Nanobody mutations against a bacterial stress-response A/B barrel domain-containing protein

Target sequence: MLDHYVMFKLKAEYKKDLGEIVKQLKQLQKDVPAIKYSEVLVDQLHGPNSFDVMFHIRVANKETFKKDYMLHPKHIPVQKYIEARVCGIADIDVES

Starting nanobody binder, numbered sequentially along the chain: QVQLQESGGGLVQPGGSLRLSCAASGSISKLNTFGWYRQAPGKQREPVAISFWNIDAVYAEPVKGRFTISRDNAQNKVYLQMNSLKPEDTAVYYCWLFELFSGSESWGQGTQVTVSS

A model of the two together, with the target as the first chain:
């Protein structure tokens, strides 16, 4: 299994869009069959080092992540929407 | 906005090779995602090869192992090397650039690739 974790920090002017971002991220589980499990976590403490939202997906392996997630026609629009609205991104990918 | 211009398309026999080039009017930064899409007659435009800012290049299954995406940041160019071409690769190929954070998106005009015996 591959676990992909990504965190987003929104630009100040786009913090109001967090709800829509969460909605689109949750919809990916329904739209992308390769996703075995997903969760969307929203930050609650809002510290100076905090990100705003974390997205976690579990897929079968690295090849499935590239082929069936990253290029999926439902994923690319979500990625563009989010990446236009953030000032920080971090990710980690763990195979187990 | 960055302007993109494709070149290198044409008519080629099955099993042949082509190298597409995409010239950008401005600097392609380290943060850009870039790639190639194609559109066959009567079909929707689909991704072929994308270099995301955060991972190794990703290829659509029909082209994997045959196509290679690359770029030359000094010349502000993006390339698609297409080997072992098949008739089903016949399409208009578009260069695409998306800038992280700014959300700026650019498309080229397209270049025709025809694979025919």
């Amino acid at each position: 299994m591959l676990d992909h974790y990504v965190m987003f920090k929104l630009k100040a002017e786009y913090k109001k869009d967090l709800g829509e971002i969460v909605k689109q991220l949750k919809q990916l589980q329904k739209d992308v069959p390769a996703i075995k499990y997903s969760e969307v976590l929203v930050d609650q403490l809002h510290g100076p080092n905090s990100f705003d939202v974390m997205f976690h997906i579990r897929v079968a392996n690295k090849e499935t992540f590239k082929k069936d997630y990253m290029l999926h026609p439902k994923h690319i629009p979500v990625q563009k929407y989010i990446e236009a609205r953030v000032c920080g991104i971090a990710d980690i990918d763990v195979e187990s | 906005q960055v302007q993109l211009q494709e070149s290198g398309g044409g008519l080629v026999q099955p099993g042949g090779s082509l190298r597409l080039s995409c010239a950008a009017s401005g600097s392609i930064s380290k943060l850009n995602t870039f790639g190639w899409y194609r559109q066959a007659p009567g079909k929707q435009r689909e991704p072929v090869a994308i270099s995301f800012w955060n991972i190794d290049a990703v290829y659509a299954e029909p082209v994997k192992g045959r196509f290679t995406i690359s770029r030359d940041n000094a010349q502000n160019k993006v390339y698609l090397q297409m080997n072992s071409l098949k008739p089903e690769d016949t399409a208009v190929y578009y260069c695409w650039l998306f800038e992280l954070f700014s959300g700026s998106e650019s498309w080229g005009q397209g270049t025709q690739v025809t694979v025919s015996s």

Every structure here is a model, and every verdict on binding is a prediction drawn from the modeled interface, not a measurement.

Candidate 1. The binder bearing F98W and F101Y is predicted to engage the target more tightly than the starting sequence does. In CDR3, Phe98 rests only on target Lys80, whereas the larger Trp98 also reaches Ala84 and Glu83, hydrogen-bonding to the latter. Tyr101 keeps the backbone hydrogen bonds to target Lys11 and Glu83 and extends the packing on Val86 and Cys87 to Gly88. Broader aromatic coverage may help, though neither mutation can claim the credit alone. This becomes the parent sequence.

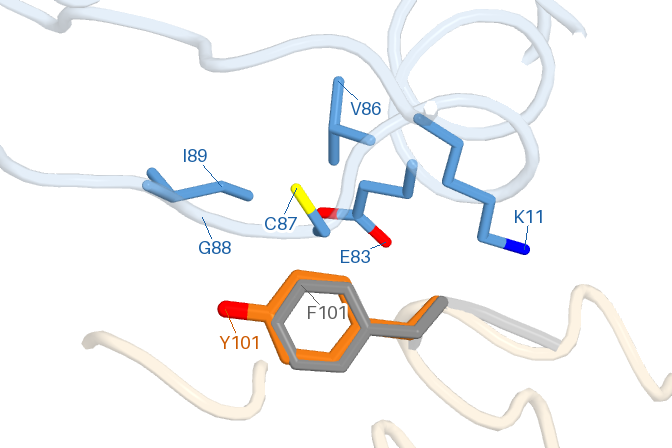
F101Y near target Lys11, Glu83 and Val86 to Ile89, with the old side chain gray, the new one orange and target residues blue. In every panel, a dashed line is a polar contact in that particular model; the text counts only contacts that most of the models share.

Candidate 2. Under F52W and G103F, predicted affinity falls sharply, and no reliable pose emerges. In the parent sequence, Phe52 of CDR2 lies against target Met70, Leu71 and Gln79, while Gly103 of CDR3 only grazes Ala84. Both mutations add bulk, and losing glycine also restricts the backbone, so either could be responsible.

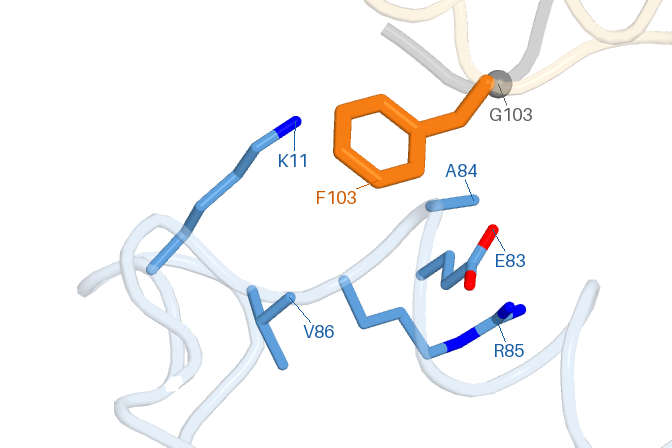
G103F, overlaid on the parent pose, near target Glu83, Ala84 and Arg85.

Candidate 3. Y101M and G103Y leave the binder's predicted hold much looser, again without a dependable pose. Methionine replaces the ring lying along target Val86 to Gly88 with a flexible chain, and tyrosine may crowd the space beside Ala84. Replacing Gly103 is the common thread with candidate 2.

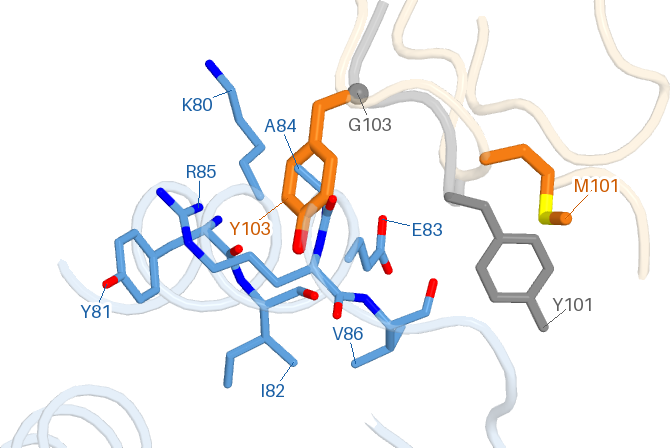
Y101M and G103Y, overlaid on the parent pose, near target Lys80 to Val86.

Candidate 4. Y59R, L100P and G103R push predicted binding far downward, and the model cannot place the binder with confidence. In the parent sequence, Tyr59 of CDR2 just brushes target Leu71, and Leu100 packs against Glu83. Proline could distort CDR3 right beside the backbone bonds of Tyr101, but Gly103 is also lost, so the cause stays open.

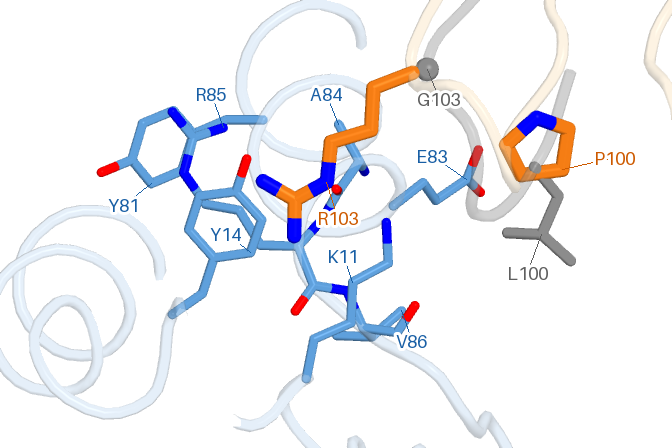
L100P and G103R, overlaid on the parent pose, near target Lys11, Glu83 and Ala84.

Candidate 5. T33S, F52W and D56G are together predicted to favor binding. Trp52 keeps target Met70 and Gln79 but trades Leu71 for Ile76, another hydrophobic partner. Position 33 in CDR1 makes no lasting contact before or after, and Gly56 in CDR2 gives up a faint touch on target Lys66. These contacts do not explain the gain, although tolerance of Trp52 here points toward G103F as the trouble in candidate 2. All three mutations enter the parent sequence.

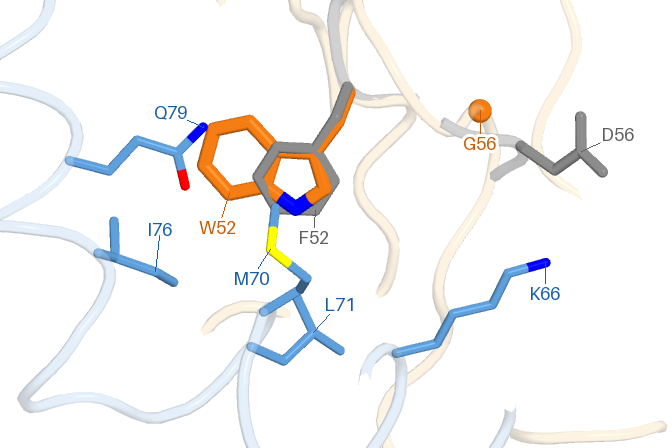
F52W and D56G near target Lys66, Met70, Leu71, Ile76 and Gln79.

Candidate 6. The binder bearing W52Y, W98Q and Y101D is expected to engage the target far less tightly than the parent sequence does, and it finds no convincing pose. Tyr52 brings a hydroxyl toward target Met70 and Ile76, Gln98 removes the ring covering Lys80 and Glu83, and Asp101 puts negative charge near Glu83. Several packing surfaces become more polar at once, and their effects cannot be separated.

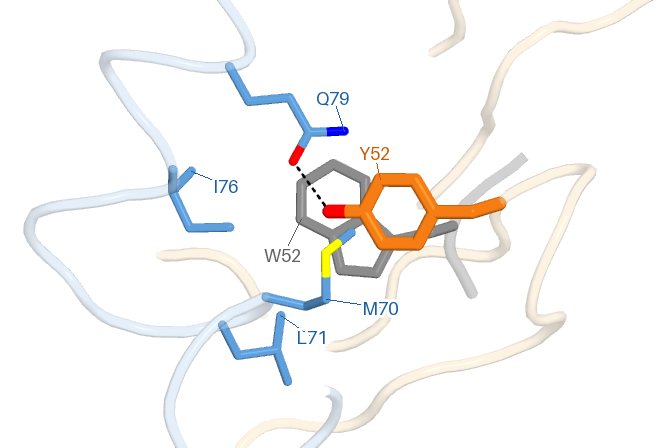
W52Y near target Met70, Leu71, Ile76 and Gln79.

Candidate 7. Under W98H and E105Q, computed affinity drops steeply. His98 still packs on target Lys80 and Glu83 but loses Ala84 and the hydrogen bond. In CDR3, the salt bridge from Glu105 to target Lys80 gives way to a neutral hydrogen bond and packing, and binder Trp96 also settles against that lysine. The lost charge pair, the smaller and more polar ring, or both may account for the drop.

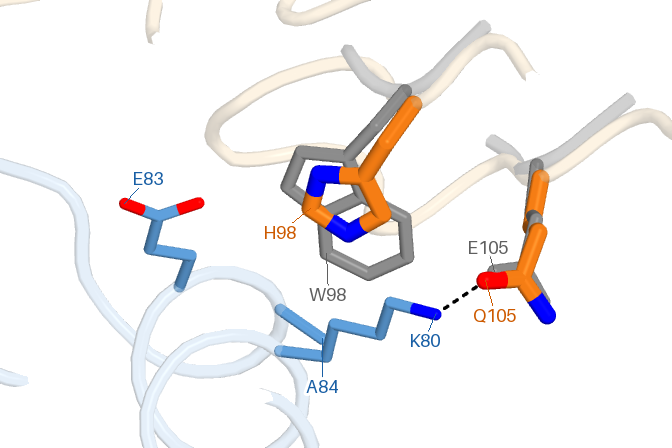
W98H and E105Q near target Lys80, Glu83 and Ala84.

Candidate 8. W98F leaves the predicted hold about as it was, and the parent sequence keeps Trp98. Phe98 packs on target Lys80 and Glu83 without the hydrogen bond or the Ala84 contact, and binder Tyr101 slips off Gly88. Those extras therefore seem dispensable, with a hydrophobic ring over Lys80 and Glu83 being enough. Their loss alone is unlikely to explain candidate 7.

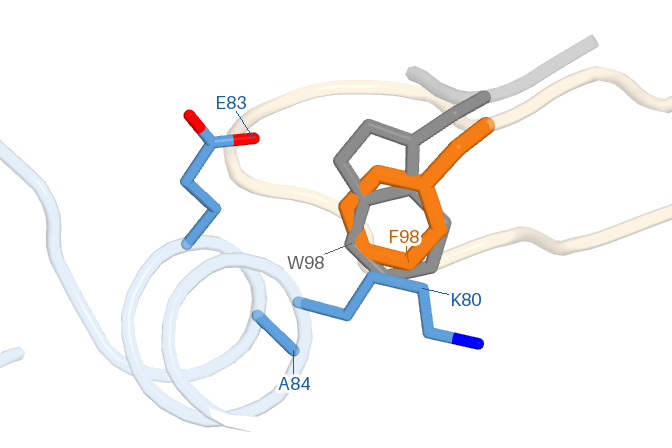
W98F near target Lys80, Glu83 and Ala84.

Candidate 9. I50V, W96V and L100V push modeled binding steeply downward. Val50 in CDR2 still meets target Leu71 and Val100 still meets Glu83, while Val96 loses a slight touch on Lys80. Elsewhere, binder Trp98 lets go of Glu83 and Ile55 leaves Phe65, despite new packing of Tyr101 on Ile89 and Glu105 on Lys80. Shrinking these side chains may remove support that positions their neighbors.

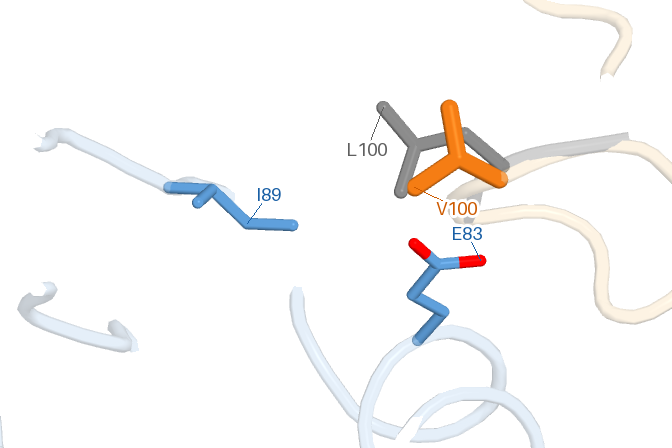
L100V near target Glu83 and Ile89.

Candidate 10. W53Y and G103M are predicted to be strongly unfavorable, with no trustworthy pose. In the parent sequence, Trp53 of CDR2 hydrogen-bonds to target Glu83 and packs on Ile89, a dual role that tyrosine's different geometry may not reproduce. However, every candidate that replaces Gly103 has lost its pose, so Tyr53 need not be at fault.

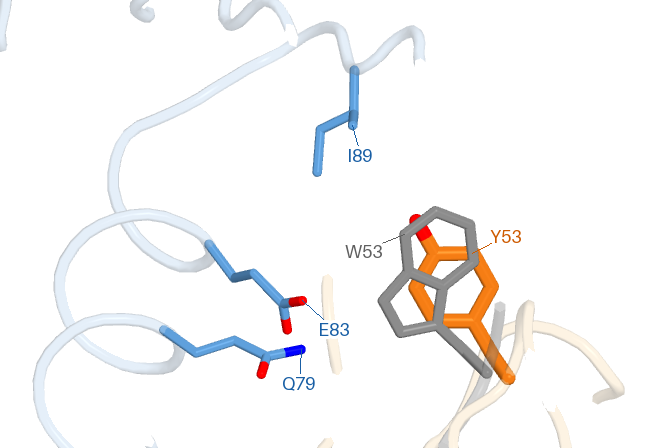
W53Y, overlaid on the parent pose, near target Gln79, Glu83 and Ile89.

Candidate 11. The binder bearing I50R and V58I is predicted to engage the target much less tightly than the parent sequence does, and its placement is uncertain. Both original CDR2 residues pack on target Leu71, with Val58 also meeting Lys66. Isoleucine is a modest change, so the likelier problem is arginine's charge on a hydrophobic patch close to target Lys66 and Lys67.

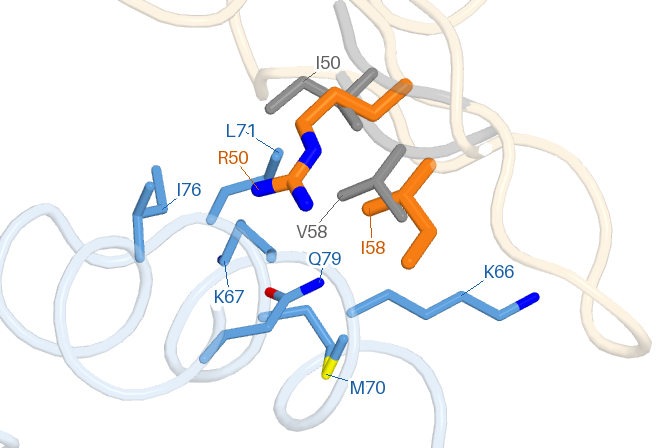
V58I and I50R near target Lys66, Lys67, Met70 and Leu71.

Candidate 12. Under W98Y, L100D and Y101A, expected affinity goes far down, and no credible pose remains. Tyr98 retains a ring for target Lys80, but Asp100 sets a negative charge where leucine packed on Glu83, and Ala101 removes the ring along Val86 to Gly88. Repulsion and lost packing are both plausible causes.

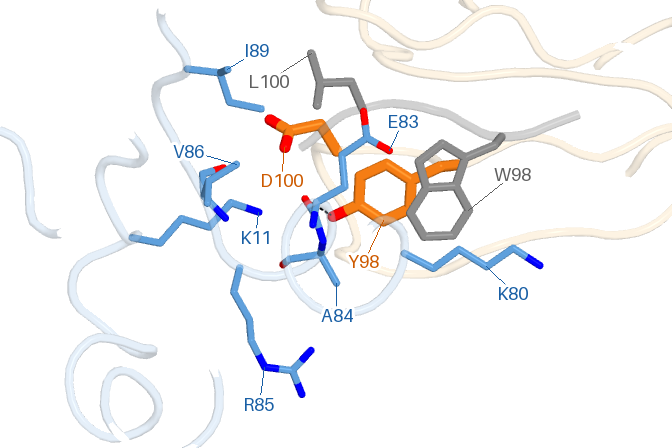
W98Y and L100D, overlaid on the parent pose, near target Lys80, Glu83 and Ala84.

Candidate 13. V58R and L100I leave the modeled hold far looser. Arg58 still packs on target Lys66 and Leu71, and Ile100 adds Ile89 to its Glu83 contact, but binder framework residue Pro47 loses Leu71. Positive charge beside Lys66 may be costly, as may isoleucine's branching near the CDR3 backbone. Retaining contacts does not guarantee suitable chemistry.

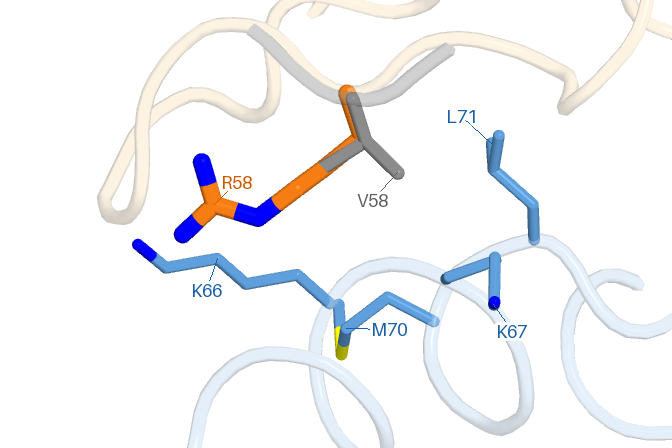
V58R near target Lys66, Lys67, Met70 and Leu71.

Candidate 14. I55V and W96I push predicted binding a long way down. The shorter Val55 in CDR2 keeps target Met70 but no longer reaches Phe65, while position 96 only skims Lys80 either way. Candidate 9 also loses both Trp96 and the Phe65 contact, so the cause could be weaker hydrophobic packing, a structural role for Trp96, or both.

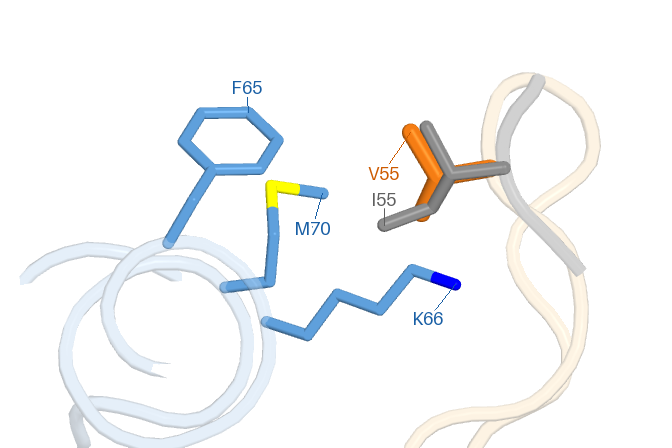
I55V near target Phe65, Lys66 and Met70.

Candidate 15. W52F is predicted to be favorable. Phe52 keeps target Met70 and Gln79 and returns from Ile76 to Leu71, suggesting that the smaller ring fits this helical surface better. It also implies that the gain in candidate 5 comes from T33S, D56G or both, perhaps through loop shape. Phe52 is carried into the parent sequence.

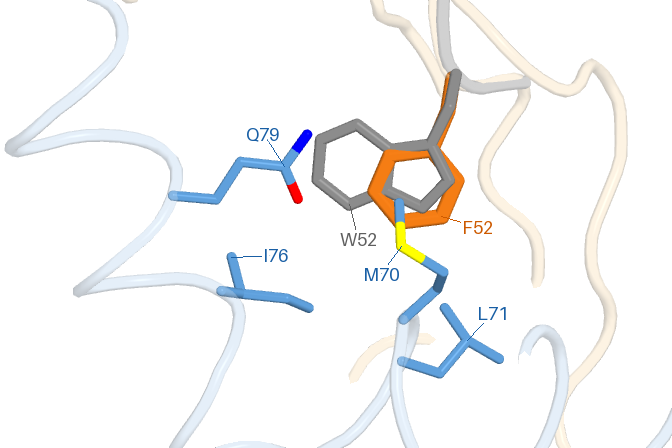
W52F near target Met70, Leu71, Ile76 and Gln79.

Candidate 16. The binder bearing F52V is predicted to engage the target far less tightly than the parent sequence does. Val52 makes no persistent contact where the ring covered target Met70, Leu71 and Gln79, and binder Pro47 loses Ile76. Valine appears too short to span this surface, so hydrophobicity alone is not enough.

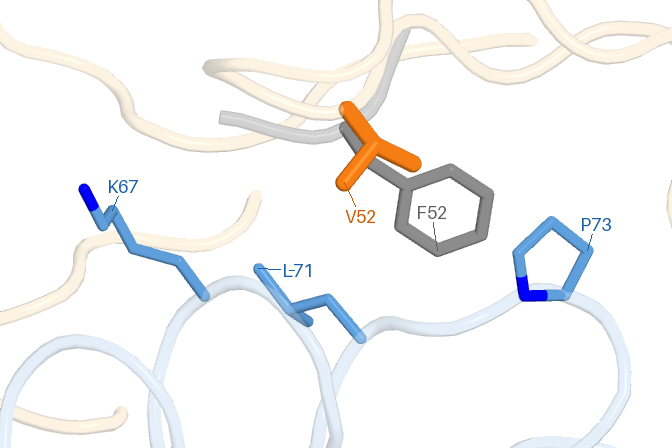
F52V, with the parent overlaid on the new pose, near target Lys67, Leu71 and Pro73.

Candidate 15 is the best overall, with a confidently modeled interface and much stronger predicted binding than the start. It carries T33S, D56G, F98W and F101Y.

Final sequence: QVQLQESGGGLVQPGGSLRLSCAASGSISKLNSFGWYRQAPGKQREPVAISFWNIGAVYAEPVKGRFTISRDNAQNKVYLQMNSLKPEDTAVYYCWLWELYSGSESWGQGTQVTVSS

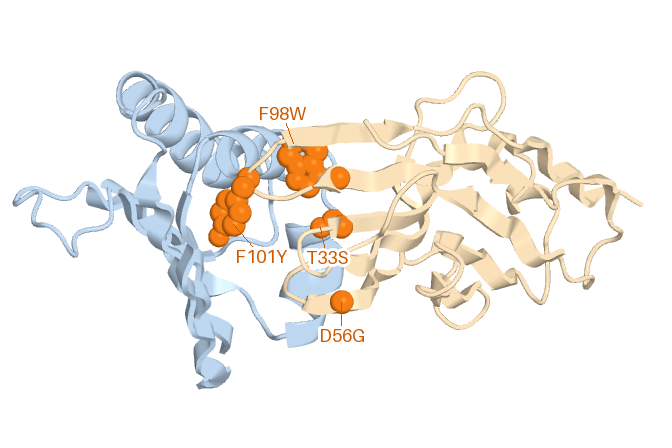
The final complex, with the target pale blue, the binder pale orange and side chains that differ from the start as orange spheres.

The predictions favor hydrophobic coverage of target Phe65, Met70, Leu71 and Ile76 by binder Pro47, Ile50, Phe52, Ile55 and Val58. The clearest preference is at position 52, where phenylalanine beats both tryptophan and valine. Around target Lys80 and Glu83, they favor tryptophan or phenylalanine at binder position 98, alongside Trp53 and Leu100, with Tyr101 lying along target Val86 to Gly88 and bonding through its backbone to Lys11 and Glu83. The best model also pairs binder Glu61, Lys64 and Glu105 with target Lys67, Glu63 and Lys80, respectively, and retains Ser33 and Gly56.

The predictions discourage replacing binder Gly103 or Trp96, shortening the hydrophobic side chains, placing arginine at 50 or 58, placing aspartate at 100 or 101, and neutralizing Glu105. These warnings come from combined mutations, so each is less certain than the single-mutation results at positions 52 and 98.